Client: The target is a tail fiber assembly protein from Bacillus: MNISVYFYDEEGEYTHMDMAPLEFDDNGVQILPENSTTEYPPDLSTDPRFSVEAGKWIPQNPKEPYSSEDYKADVQALRAELEAVREEMKALDVSTLASTVQSQGKRISKVDSELIHMNYYLGVAFPNVKHFFTYN

The starting binder is this nanobody, numbered sequentially: DVQLQESGGGLVQAGGSLRLSCAASGSLSDMFKVGWWRQAPGKEREFVARIKKDGTIRLADSVKGRFTISIDSAENTLALQMNRLKPEDTAVYYCFAIDSSEYWGQGTQVTVSS

Predicted structure:
Amino acid sequence: MNISVYFYDEEGEYTHMDMAPLEFDDNGVQILPENSTTEYPPDLSTDPRFSVEAGKWIPQNPKEPYSSEDYKADVQALRAELEAVREEMKALDVSTLASTVQSQGKRISKVDSELIHMNYYLGVAFPNVKHFFTYN
Amino acid sequence: DVQLQESGGGLVQAGGSLRLSCAASGSLSDMFKVGWWRQAPGKEREFVARIKKDGTIRLADSVKGRFTISIDSAENTLALQMNRLKPEDTAVYYCFAIDSSEYWGQGTQVTVSS
Repeated sequence: MNISVYFYDEEGEYTHMDMAPLEFDDNGVQILPENSTTEYPPDLSTDPRFSVEAGKWIPQNPKEPYSSEDYKADVQALRAELEAVREEMKALDVSTLASTVQSQGKRISKVDSELIHMNYYLGVAFPNVKHFFTYN
Repeated sequence: DVQLQESGGGLVQAGGSLRLSCAASGSLSDMFKVGWWRQAPGKEREFVARIKKDGTIRLADSVKGRFTISIDSAENTLALQMNRLKPEDTAVYYCFAIDSSEYWGQGTQVTVSS
């Protein structure tokens, strides 16, 4: 059976977690790897250092508590960011559609011009045929 | 969740130099701690070097004066410059990063021939 153990260096600085076998000595005392503890460390960004004398992790950079005002500010910032993304997507969709419609319009105008020329040349080449294409 | 990928390992003769790189999917400059560990065959993992967010650097005694650790913020890579390599530096080298959690790379093999 393996358990999680948390390691520290000579100055007590957190280094890593690893798995170690659950073992006991003849007196029933748990055997741990050198420079390790089963004490769960606080948030690692607080730079926890293990005190062997105290048997616990001591954070060097403790974080401020998360307040309801911080929560409200975070929600408002997220809403503002969401609205900005929504406006960007909306602008992209309209621009793409407008470009496509303009391109298709130019292609239709070119086809229409070619049909006019074709009617003329077919009318010259086959004067006995009364109708080729109609205009409206 | 941060993904780390080492590169630059290989075979080099004793006395030579090698530069390892570690690319990250998240900003390395924002990590509280980044660094390198290594593991030789049949041995336990060994600390090599680390940089904290405040810029302080620690190197293992066995590599002081030979190895240099640095962050390239523009490329978002962690580097380990290894000079005057010895056969005992032969190991798999692992990149690590720590914020609220710890992240590890897959490792890159460094082999130093005599």

Consultant: The structures and binding effects here, however plausible, are predictions rather than measurements.

Client: Say we engineer S100L into the binder as a first step. Gain, loss, or no real change in binding?

Consultant: A predicted loss. The binder's Ser100, in CDR3, hydrogen-bonds to the target's Asp43. Leucine's side chain cannot do that, which may be why the variant has no reliable binding pose.

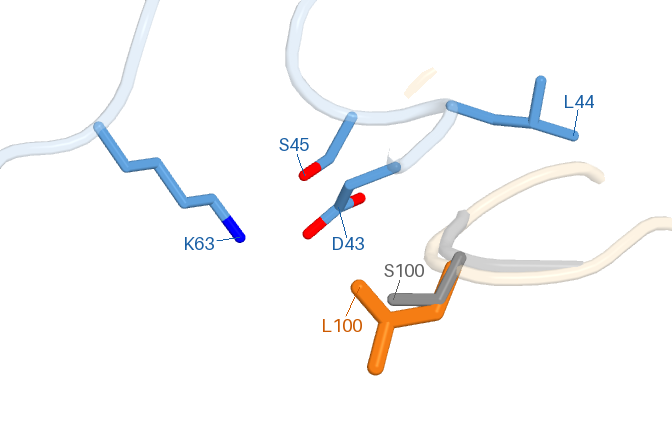
S100L near target Asp43, with the old side chain gray, the new one orange and target residues blue. Dashes in these pictures mark polar contacts in a single prediction; some don't hold up in repeat predictions, and the text doesn't count them.

Client: What's the likely effect of K52H?

Consultant: A loss in predicted binding. Lys52 in CDR2 forms salt bridges with target Glu13 and Asp47, despite the target's like-charged Arg49 nearby. Shorter and mostly neutral, histidine probably cannot sustain those bridges, though its placement is uncertain.

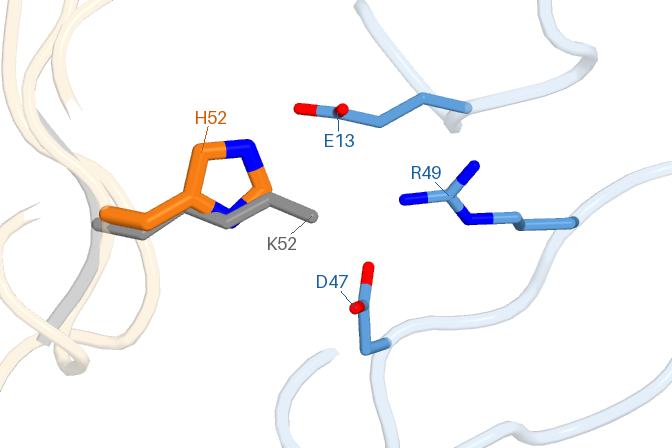
K52H laid onto the earlier pose, with target Glu13, Asp47 and Arg49.

Client: Is E102M a gain-of-affinity substitution?

Consultant: No, it reduces predicted affinity. Glu102 in CDR3 rests against target His16 and hydrogen-bonds to target Tyr14 and the Met17 backbone. No dependable pose emerges with methionine, suggesting that hydrophobic bulk cannot replace those polar links.

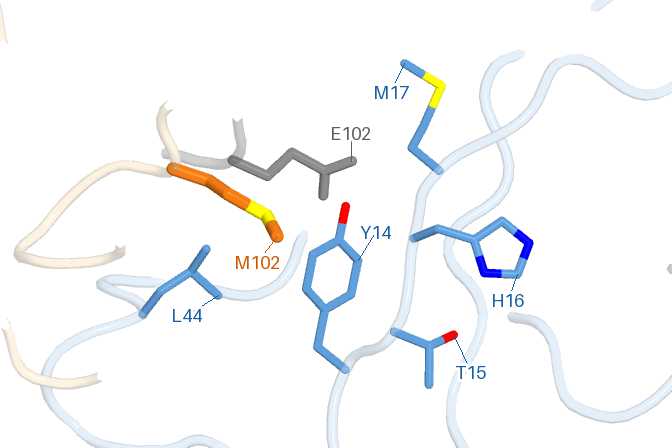
E102M beside target Tyr14, His16 and Met17.

Client: Say we combine F32M/K33M/I98A. Gain, loss, or no real change?

Consultant: A computed loss, with no clear pose. In CDR1, Phe32 lies against target Ser45 and Asp47, while Lys33 pairs with target Glu13 and hydrogen-bonds to the Tyr14 backbone. Ile98 in CDR3 contacts target Tyr14 and Leu44. A ring, a charge and hydrophobic bulk go together, so no single substitution can be blamed.

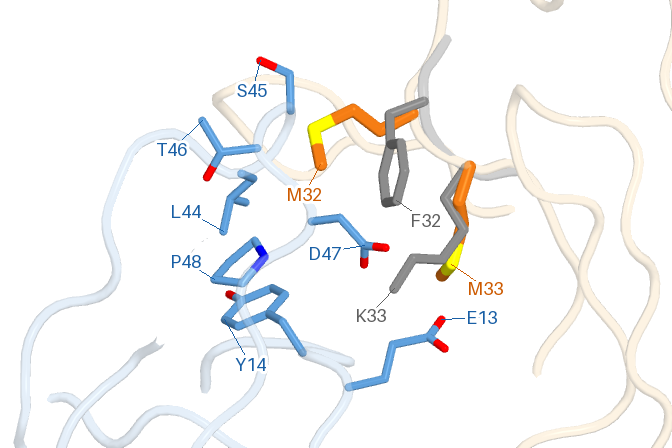
F32M/K33M laid onto the earlier pose, with target Glu13, Tyr14, Ser45 and Asp47.

Client: What's the likely effect of I98V alone?

Consultant: Weaker binding is expected. Valine is only one carbon smaller, yet the binder no longer settles convincingly. The fit against target Tyr14 and Leu44 may need isoleucine's full reach.

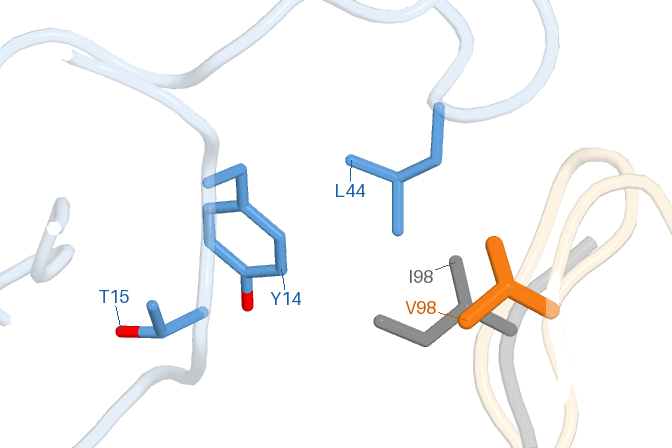
I98V beside target Tyr14, Thr15 and Leu44.

Client: Does D99K/S100H/S101H raise affinity?

Consultant: Yes, predicted affinity improves greatly, and this replaces the starting design as the reference that is built on. In CDR3, Lys99 keeps the backbone hydrogen bond to target Ser45 and adds packing and a salt bridge with target Asp70. His100 preserves the hydrogen bond to target Asp43 while nestling against it and the target's Glu64, Tyr66 and Asp70. Where Ser101 only grazes target Leu44, His101 hydrogen-bonds to target Tyr66 and Asp74. The binder's Lys53 also gains a salt bridge to target Glu64.

Trading an acid for a base and adding larger polar groups plausibly suits this acidic patch, but the step cannot divide the credit.

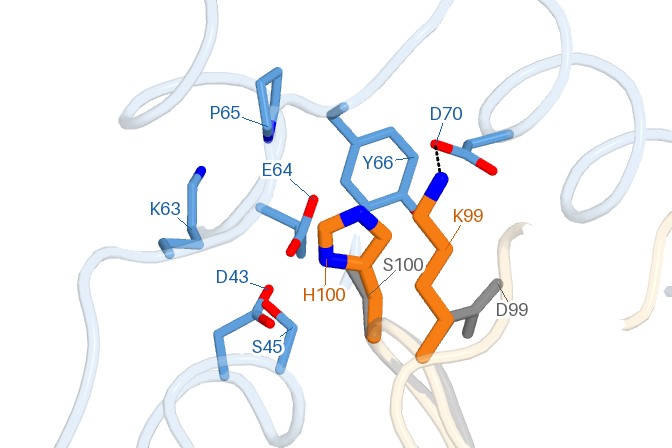
D99K/S100H, with the old binder laid onto the new pose, near target Asp43, Glu64, Tyr66 and Asp70.

Client: Say we put K99R into that reference. Gain, loss, or no real change?

Consultant: A large predicted loss. Arginine retains the backbone bond to target Ser45 but loses the salt bridge and packing with target Asp70, and the binder's His100 loses its Asp70 contact too. Charge alone seems insufficient; arginine's broader tip may not fit.

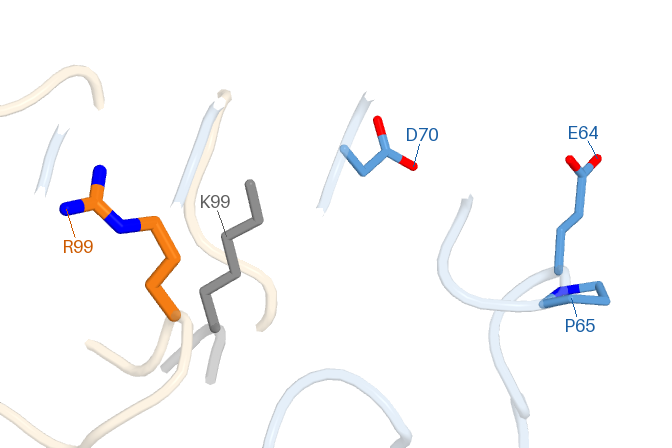
K99R near target Glu64, Pro65 and Asp70.

Client: What's the likely effect of Y103A?

Consultant: A steep fall in modelled binding, leaving no trustworthy pose. Tyr103 in CDR3 only brushes target Asp74, so its contacts don't explain the result.

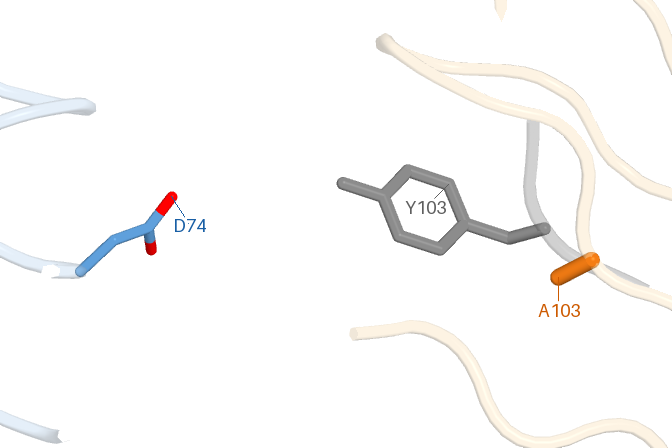
Y103A beside target Asp74.

Client: Is R50H a gain-of-affinity substitution?

Consultant: No, predicted affinity is about unchanged. Arg50 in CDR2 forms a salt bridge with target Glu13, which histidine scarcely reaches. That bridge appears dispensable here, but the reference keeps arginine.

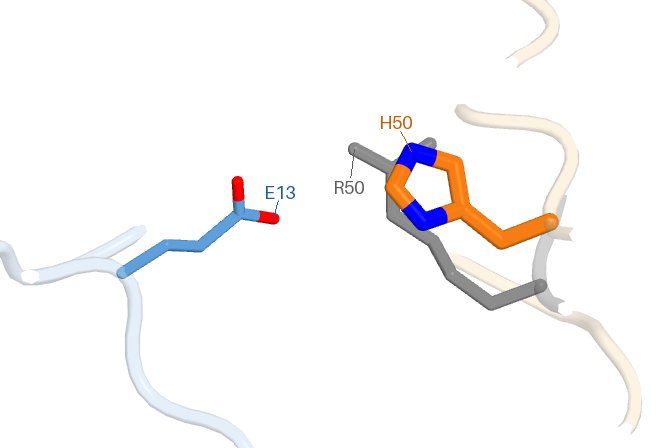
R50H beside target Glu13.

Client: Say we restore serine with H100S. Gain, loss, or no real change?

Consultant: A large computed loss, and the pose becomes uncertain. Serine can hydrogen-bond to target Asp43, as in the starting design, so this reversal suggests that histidine's wider packing, reaching target Glu64, Tyr66 and Asp70, matters in the reference.

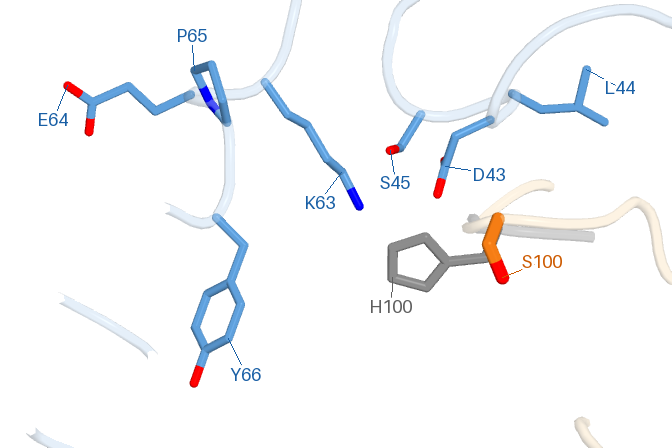
H100S among target Asp43, Glu64 and Tyr66.

Client: What's the likely effect of R50M?

Consultant: Much weaker predicted binding, without a convincing pose. Methionine cannot form the salt bridge to target Glu13, but histidine gives that up harmlessly. Perhaps the position needs a polar side chain beside this acid, charged or not.

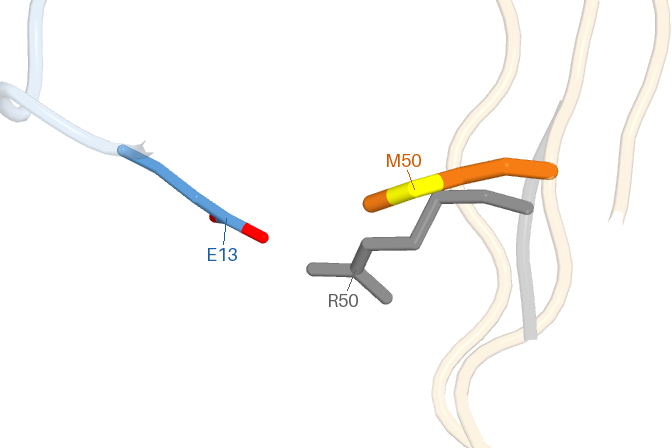
R50M beside target Glu13.

Client: Is K99N a gain-of-affinity substitution?

Consultant: No, it sharply reduces expected affinity, and the binder cannot be placed reliably. Asparagine lacks the charge and length that lysine brings to target Asp70. Given the arginine result, shape probably matters as well.

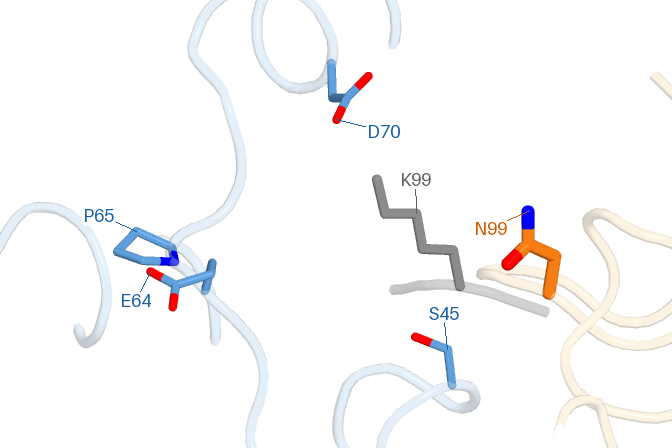
K99N near target Ser45 and Asp70.

Client: Say we introduce K53S. Gain, loss, or no real change?

Consultant: A heavy predicted loss. Small, neutral serine cannot reproduce the salt bridge from this CDR2 lysine to target Glu64. With no firm pose remaining, that pairing looks like an anchor.

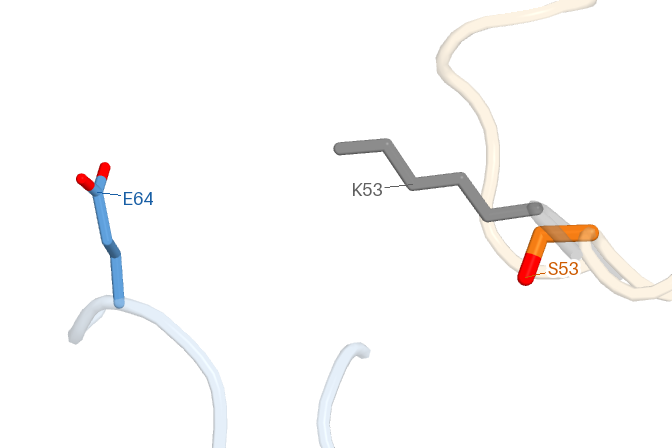
K53S beside target Glu64.

Client: What's the likely effect of F32L/K33S/H101F?

Consultant: A large drop in computed binding, with the pose unresolved. Leucine removes the ring lying against target Ser45 and Asp47, serine removes the charge facing target Glu13, and phenylalanine cannot make histidine's hydrogen bonds to target Tyr66 and Asp74. Any of these could contribute.

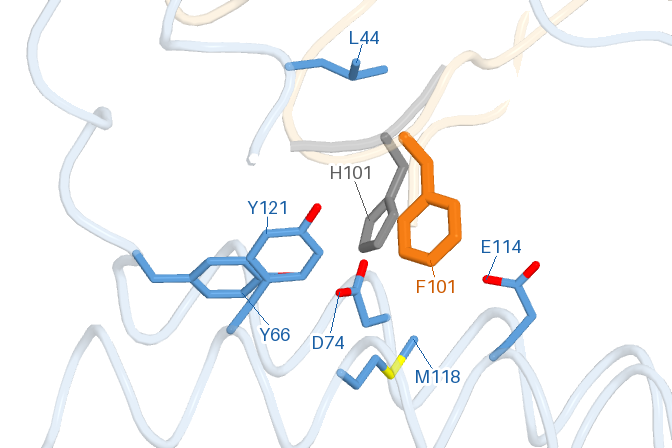
H101F laid onto the earlier pose, with target Leu44, Tyr66 and Asp74.

Client: Is K53R a gain-of-affinity substitution?

Consultant: Yes, predicted affinity improves, and Arg53 joins the reference. The salt bridge to target Glu64 persists, and the binder's Trp104 now leans on target His16. Arginine may meet the acid with better geometry, though the contacts don't establish that.

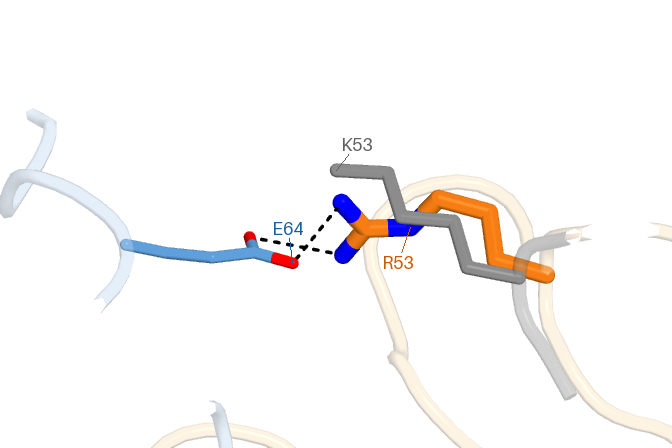
K53R beside target Glu64.

Client: Say we add R58K. Gain, loss, or no real change?

Consultant: A predicted gain, so the reference takes Lys58. Arg58 in CDR2 forms salt bridges with target Asp9 and Glu13; lysine engages target Asp9, Glu10 and Glu11. Its compact tip may sit better in that acidic loop. Elsewhere, the binder's His101 gains packing against target Asp74, while Trp104 loses its contact with target His16.

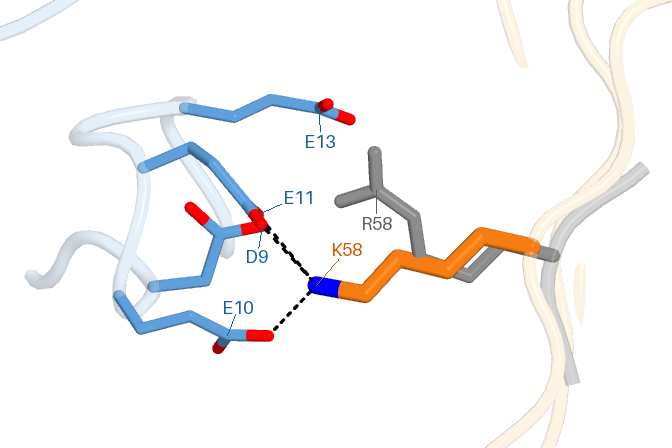
R58K among target Asp9, Glu10, Glu11 and Glu13.

Client: Which design comes out best?

Consultant: The one carrying K53R/R58K/D99K/S100H/S101H. It is predicted to bind far better than the start, with moderate confidence in its interface: DVQLQESGGGLVQAGGSLRLSCAASGSLSDMFKVGWWRQAPGKEREFVARIKRDGTIKLADSVKGRFTISIDSAENTLALQMNRLKPEDTAVYYCFAIKHHEYWGQGTQVTVSS

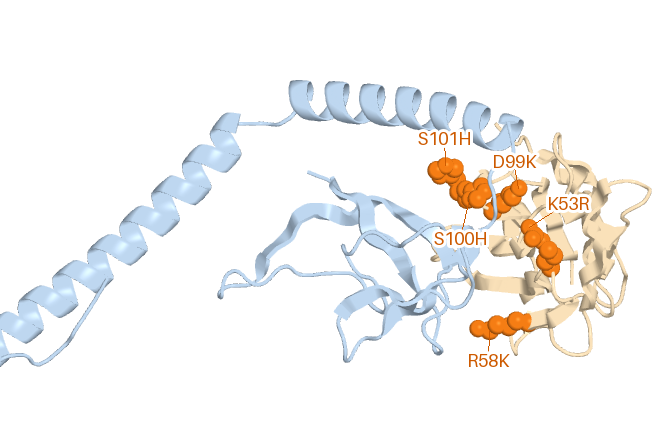
The final complex, target pale blue and binder pale orange, with side chains that differ from the start as orange spheres.

Client: What does this target want from a binder?

Consultant: The predictions favor positive charges shaped to fit its acidic surface: Lys52 at target Glu13 and Asp47, Arg53 at target Glu64, Lys58 at target Asp9 through Glu11, and Lys99 at target Asp70. Lysine and arginine are not interchangeable.

In CDR3, they favor side chains that both pack and hydrogen-bond: His100 at target Asp43, Glu102 around target Tyr14 and His16, and possibly His101 at target Asp74. Ile98 supplies hydrophobic bulk. The binder's Phe32 and Lys33 seem worth keeping, although, like His101, they are never changed alone.

In the binder, the predictions argue against neutralizing positions 52, 53 or 99, shrinking Ile98, His100 or Tyr103, and putting hydrophobic side chains at 50, 100 or 102.